Designing an antibody Fv against a cytoplasmic protein from Ignavibacteria

We start with an antibody Fv that sits across a largely hydrophobic strand surface on a cytoplasmic protein from Ignavibacteria. Every structure and outcome here is a computed prediction, and none is measured in an experiment.

Target, possibly one domain of the protein: MCGKTVHAQDAAKVAPDKVKVLFDNDKVRVLDFKFKPGEKTGMHSHPEYILYVLNGGTSKTTLSNGKTSEMTTKAGEVRWNEAVTHDNENIGKTEIHALVIELKTPTKK

Starting design: VH: EVQLVQSGAEVKKPGSSVKVSCKASGYPFTPYSIHWVRQAPGQGLEWIGYILINFGITKYAQKFQGRVTLTSDKSTSTAYMELSSLRSEDTAVYYCARGLFIIFRFEVWGQGTTVTVSS VL: DIQMTQSPSSLSASVGDRVTITCRASEHIDKGFSWYQQKPGKVPKLLIYNAKSLEEGVPSRFSGSGSGTDFTLTISSLQPEDVATYYCQHWSNFVATFGQGTRLEIK

H: and L: mark the binder's heavy and light chains, each numbered sequentially rather than by an antibody scheme. Residues without a prefix belong to the target.

In CDR-H1, H:P28 rests on N55 and H:Y32 on L54, while H:P31 lies against Y52, L54 and A75 and hydrogen-bonds to Y52 through its backbone. In CDR-H2, H:N54 hydrogen-bonds to Y52 and the G76 backbone, and H:F55 leans on Y52. CDR-H3 sets H:F101 against Y52 and L99, H:I103 against L22 and V30, and H:R105 against L22, near the like charge of K20.

From the light chain, L:Y49 and L:N50 meet L22, L:W91 meets F23, L:E56 forms a salt bridge with K20, and L:D30 hydrogen-bonds to N25. Each round makes substitutions in the best design so far, the template, and is compared with it.

1. Will H:P31→L + L:K31→H + L:W91→V let the binder engage the target more strongly? No, it is predicted to bind less strongly, so the template stays. The leucine keeps the backbone bond to Y52 but no longer packs against that residue, and H:N54 loses its hydrogen bonds. The histidine reaches F23, while the small valine falls short of it. New contacts from H:L100 and H:I103 apparently cannot compensate.

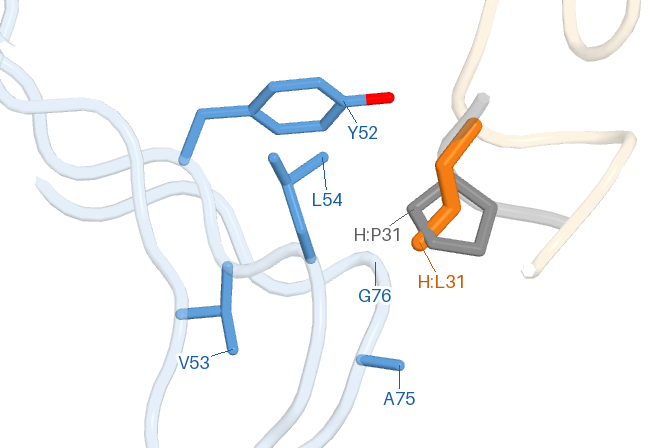
H:P31→L near Y52, L54, A75 and G76, with the old side chain gray, the new one orange and target residues blue. Only one of the repeated predictions is pictured each time, with dashes for its possible hydrogen bonds; some don't hold up in repeat predictions, and the text doesn't count them.

2. What verdict would you give H:I57→T + H:R105→K + L:G32→Q + L:V95→T? Favourable; predicted binding goes up, and this becomes the template. Glutamine gives CDR-L1 a side chain to lay on F23, which glycine only grazes. Lysine keeps the L22 contact and, in this model, avoids the close approach to K20, although the L:E56 salt bridge and the L:N50 packing on L22 lapse. Neither threonine holds a target contact, and no single substitution can claim the gain.

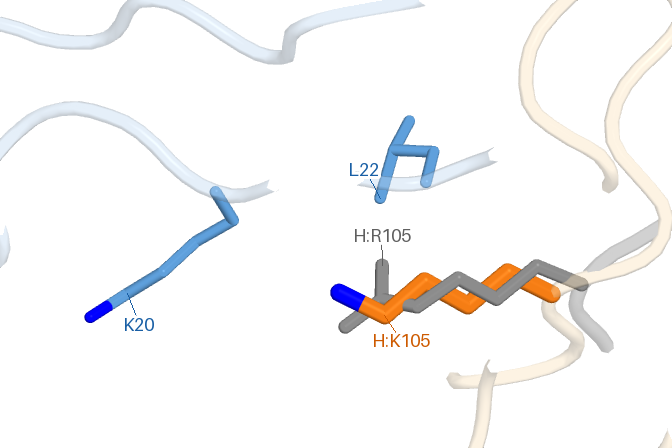
H:R105→K beside K20 and L22.

3. What happens to binding if we go with H:Y32→N + H:F101→N + L:W91→M? It is predicted to get much weaker, and the model cannot place the binder reliably. The aromatic rings that cover L54, Y52, L99 and F23 all go at once, and small polar asparagines are probably poor partners for such a greasy surface. We keep the template.

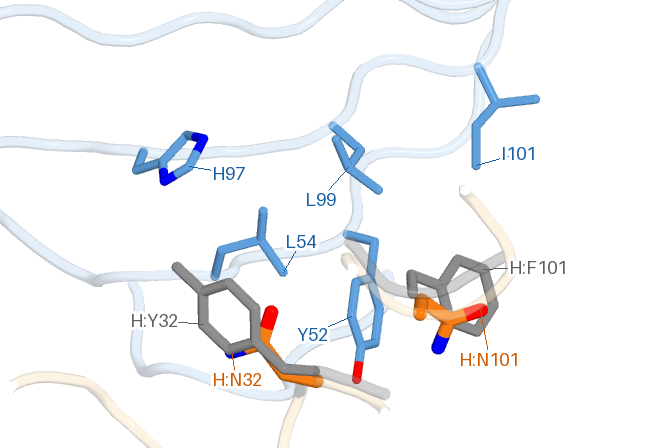
H:F101→N and H:Y32→N with Y52, L54 and L99.

4. Does the H:Y32→M + H:F55→L + H:F101→D + L:Y49→K variant enhance binding? No, it sharply reduces predicted binding and is dropped. With no trustworthy pose, we can only reason from the template. Aspartate would bring a charge against Y52 and L99, and lysine another against L22. Burying unpaired charges is generally costly, and the rings on L54 and Y52 are lost too.

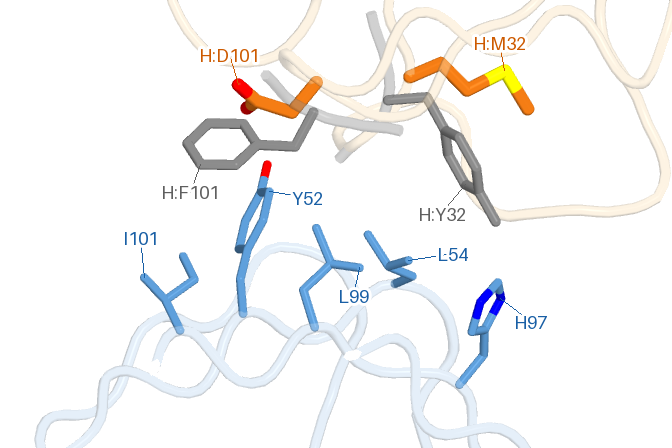
H:F101→D and H:Y32→M with Y52, L54 and L99.

5. If you tried H:Y32→I + H:F55→I + H:F101→M, what would you anticipate? The prediction is a steep decline, leaving the template in place. Neither isoleucine keeps hold of the target, and methionine reaches Y52 but not L99. H:Y27 and H:L100 move onto L54, and H:Y27 hydrogen-bonds to H97. All the replacements are hydrophobic, which suggests that shape matters here as well as greasiness.

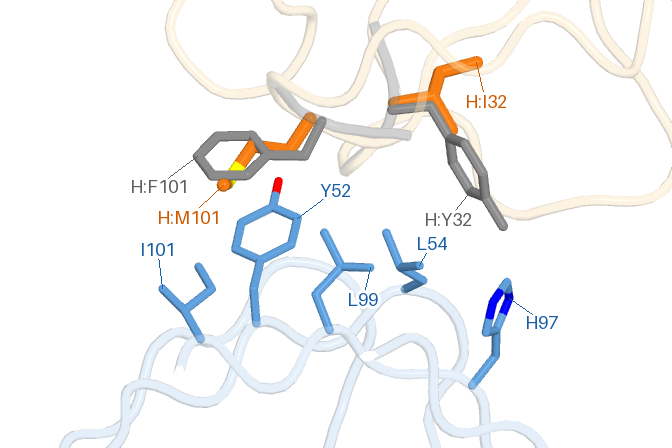
H:F101→M and H:Y32→I with Y52, L54, H97 and L99.

6. Should we expect H:Y32→R + H:F101→M + H:I103→D + L:N50→Y to boost binding? No, expect a large decline, with the binder's position left uncertain; the template stands. Aspartate replaces the isoleucine that covers L22 and V30, and arginine replaces the ring on L54. Charges probably suit neither spot, though the loss of H:F101 and the added bulk at L:50 could also contribute.

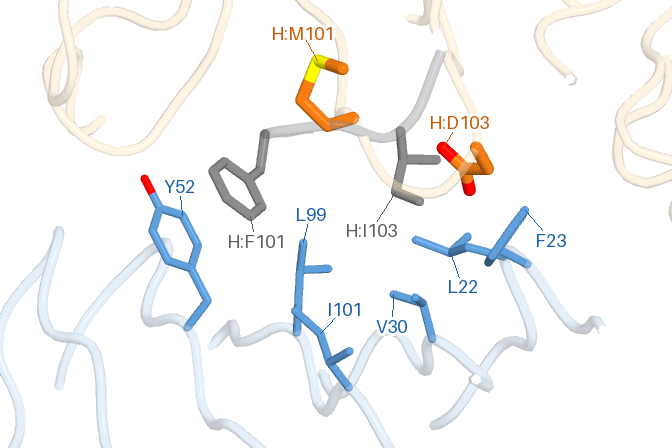
H:F101→M and H:I103→D, with the variant laid onto the template's pose, near L22, V30, Y52 and L99.

7. Will H:P31→L + H:L100→Q + H:F101→V make the binder grip more strongly? No, far less strongly by prediction, and no dependable pose emerges. H:L100 only skims the target, but H:P31 and H:F101 both press on Y52. Valine is probably too short to span Y52 and L99, and losing proline may loosen CDR-H1. The template is unchanged.

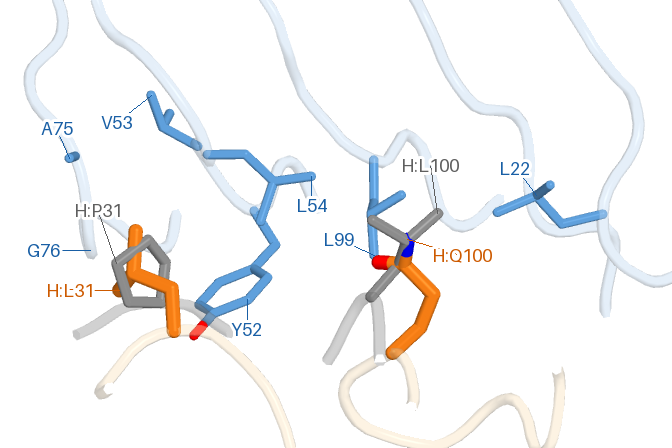
H:P31→L and H:L100→Q near L22, Y52, L54, A75 and L99.

8. What is your verdict on H:T30→V + L:F33→L + L:K52→N? Favourable; computed binding goes up, and we carry all three into the new template. The contacts do not explain the gain. Valine merely brushes Y52, as threonine does, and neither light-chain position holds the target before or after. An effect on loop shape is possible, but that is conjecture.

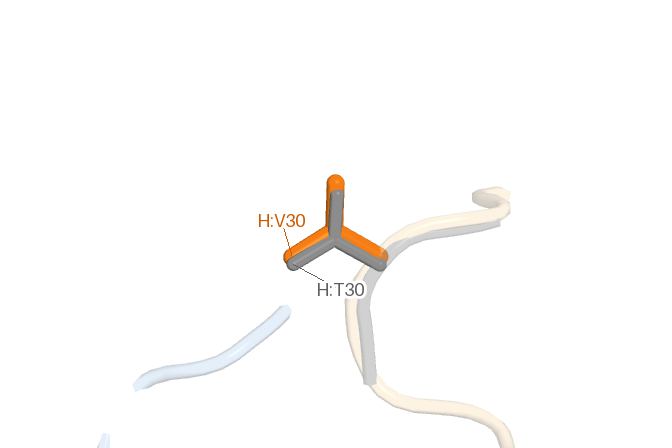
H:T30→V, with no target residue close enough to be drawn.

9. What happens with H:I34→M + L:K31→R + L:W91→Y? Predicted binding gets weaker, so the template stays. Tyrosine still lies against F23, H:I103 now joins it there, and the other two positions make no lasting target contact before or after. The smaller ring might cover F23 less well, but the contacts show no clear cause.

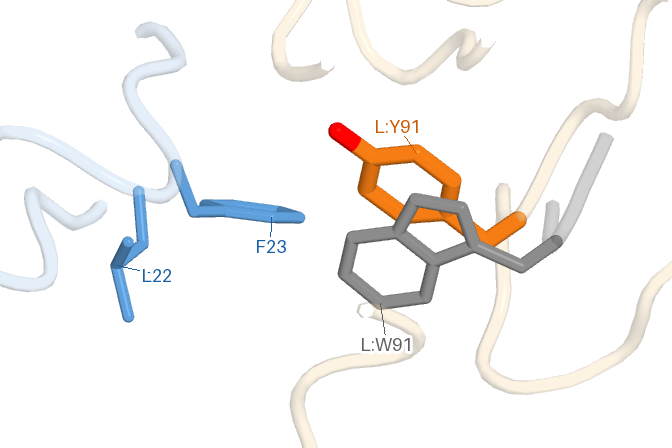
L:W91→Y beside L22 and F23.

10. Does H:P31→G + H:Y32→T + L:N50→W enhance binding? No, it reduces predicted binding and is set aside. Glycine keeps the backbone bond to Y52 but gives up proline's packing on Y52, L54 and A75, and threonine scarcely reaches L54. The tryptophan spreads over L22, F23 and D24, while H:V30 meets A75 and H:L100 meets L54. Those gains seem not to repay a thinner CDR-H1.

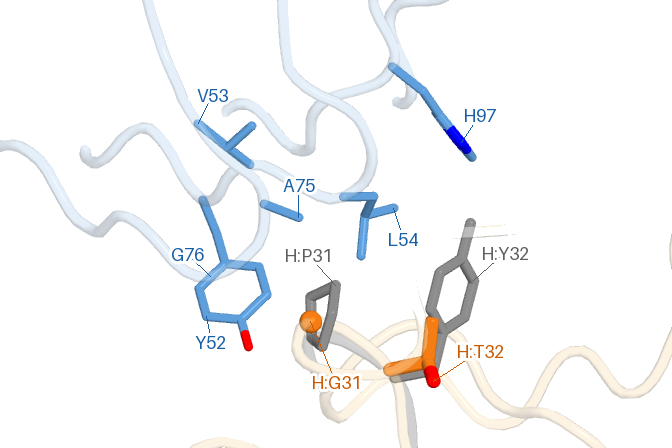
H:P31→G and H:Y32→T near Y52, L54 and A75.

11. What would you anticipate from H:P28→Q + H:N54→H + H:F101→L? A large decline is predicted, and we keep the template. Glutamine preserves the contacts with N55 and A75. Histidine still bonds to the G76 backbone but not to Y52, and leucine touches Y52 but loses L99. The weakened hold on Y52 and L99 is the likely cost, despite a new bond from L:N50 to the L22 backbone.

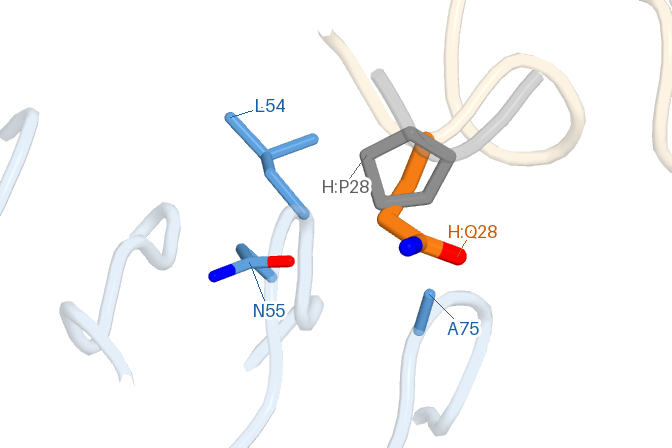
H:P28→Q beside L54, N55 and A75.

12. Should we expect a boost from H:P28→K + H:Y32→T + H:F101→W + H:I103→V? No, expect a severe decline; the model settles on no convincing pose, and the template remains. Tryptophan is aromatic but may be too bulky for phenylalanine's place on Y52 and L99. The side chains facing L54, L22 and V30 also shrink, so we cannot blame the tryptophan alone.

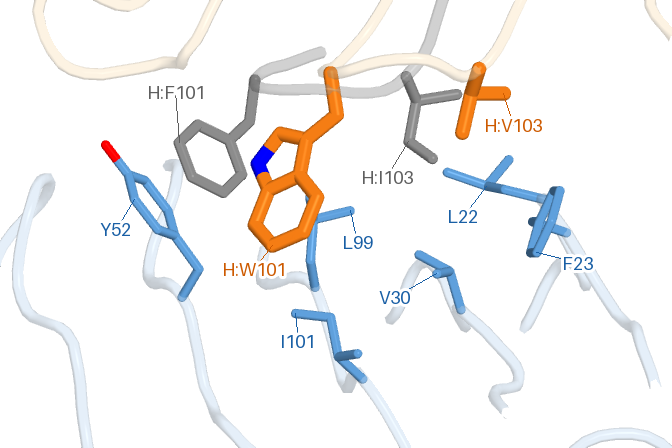
H:I103→V and H:F101→W with L22, V30, Y52 and L99.

13. Will H:I34→M + H:F104→V + L:W91→Y let the binder engage more strongly? No, about as strongly in the prediction, so nothing is carried forward. Tyrosine stays on F23 and adds a hydrogen bond to the L22 backbone, L:Q32 bonds to the D24 backbone, and neither heavy-chain position holds the target. Round 9 shares the methionine and tyrosine, so that pair can evidently be tolerated, depending on what accompanies it.

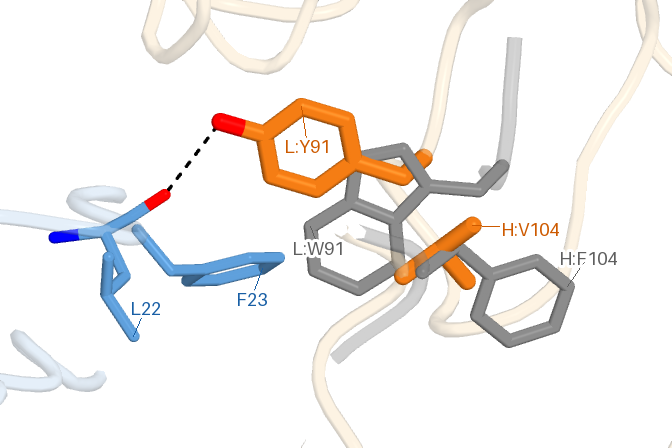
L:W91→Y and H:F104→V, with L22 and F23 drawn.

14. What verdict would you give H:I34→M + H:F101→G + L:W91→F + L:T95→V? Strongly unfavourable; modelled binding goes far down, and the template stays. Glycine has no side chain to bridge Y52 and L99, and the phenylalanine at L:91 only grazes L22 and F23. The other two positions lie off the interface, so the lost ring contacts are the likeliest explanation.

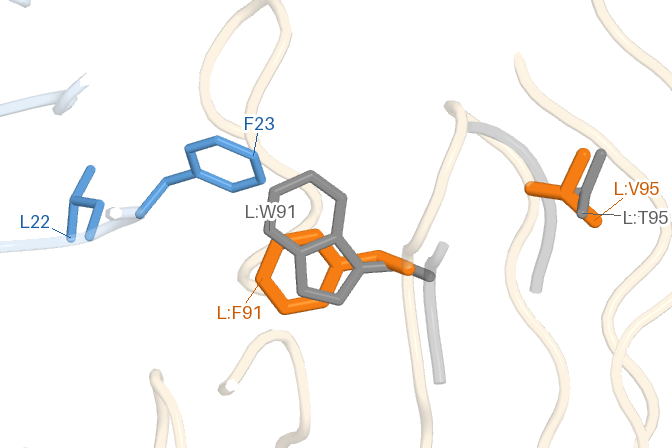
L:W91→F and L:T95→V, with L22 and F23 drawn.

15. What happens if we go with H:V30→I + H:P31→A + H:L100→I + L:W91→Y? Binding is predicted to weaken, and we keep the template. Alanine retains proline's contacts, and the isoleucines add packing on A75, L54 and L99. This time, though, tyrosine does not hold F23. That loss, or a more flexible CDR-H1 without proline, may outweigh the additions.

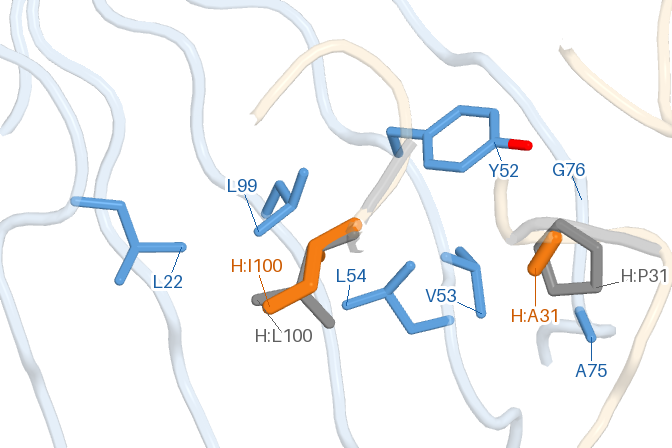
H:P31→A and H:L100→I near Y52, L54, A75 and L99.

16. Does H:P31→S + H:N54→L + H:K105→W + L:N50→V enhance binding? No, it greatly reduces predicted binding and is discarded. The binder takes up a different pose, with the tryptophan on K27, V28 and L103 and the valine skimming W80 and L103. Serine and leucine lose touch with the target. Leucine's side chain cannot make asparagine's hydrogen bonds, which may help dislodge the original pose.

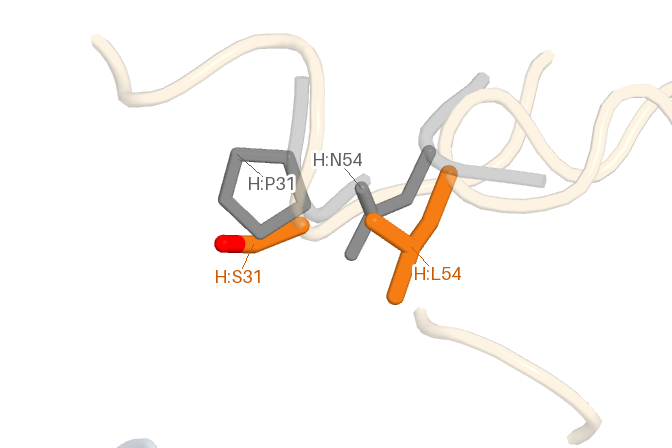
H:P31→S and H:N54→L, with the template laid onto the variant's pose and no target residue close enough to be drawn.

17. What outcome would you anticipate for H:P31→G + H:F101→L + L:D30→K? A steep predicted decline, so the template stands. Glycine keeps only its backbone bond, leucine again misses L99, H:N54 lets go of Y52, and H:I103 leaves V30. Lysine just brushes N25, as the template's aspartate does. The heavy chain's losses probably dominate, even though H:Y32 gains a hydrogen bond to H97.

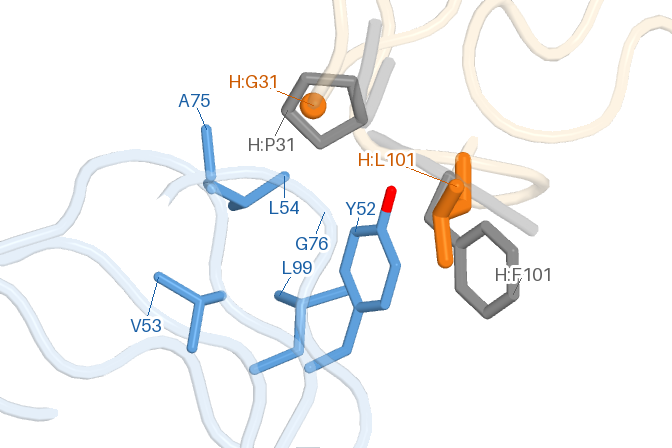
H:P31→G and H:F101→L near Y52, L54, A75 and L99.

The best design overall is the template from round 8, which combines H:T30→V + H:I57→T + H:R105→K + L:G32→Q + L:F33→L + L:K52→N + L:V95→T. It is predicted to bind better than the start, with a confidently modelled interface. The L:E56 salt bridge is present again, and H:K105 lies near K20, so relief of charge repulsion is a doubtful explanation for the gain in round 2.

Final design: VH: EVQLVQSGAEVKKPGSSVKVSCKASGYPFVPYSIHWVRQAPGQGLEWIGYILINFGTTKYAQKFQGRVTLTSDKSTSTAYMELSSLRSEDTAVYYCARGLFIIFKFEVWGQGTTVTVSS VL: DIQMTQSPSSLSASVGDRVTITCRASEHIDKQLSWYQQKPGKVPKLLIYNANSLEEGVPSRFSGSGSGTDFTLTISSLQPEDVATYYCQHWSNFTATFGQGTRLEIK

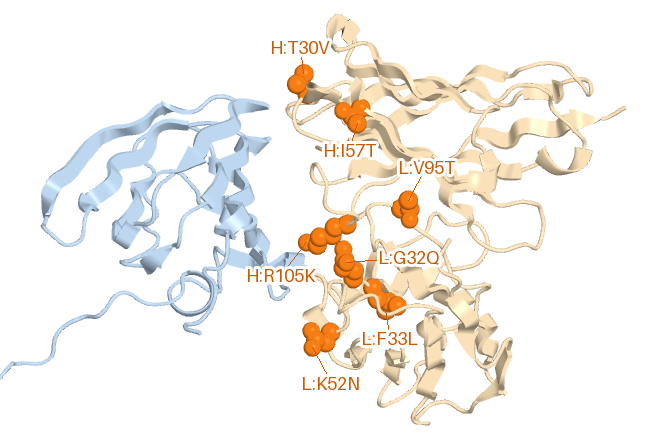
The whole final complex, with the target pale blue, the binder pale orange and side chains that differ from the start as orange spheres.

So what does this target want? Around Y52, L54 and L99, the predictions favor phenylalanine at H:101, proline at H:31, aromatic rings at H:32 and H:55, and asparagine at H:54 to hydrogen-bond with Y52 and G76. Every variant that replaces H:F101 fares far worse, although none changes it alone. Around L22, F23 and V30, they favor isoleucine at H:103, tyrosine at L:49, glutamine at L:32 and tryptophan at L:91, where tyrosine is sometimes tolerated. L:E56 supplies the opposite charge to K20.

The predictions argue against shrinking these side chains, putting charges on the hydrophobic patches, or trading established contacts for new ones nearby. Both predicted gains come from changing the rim and the positions behind it while leaving the core intact.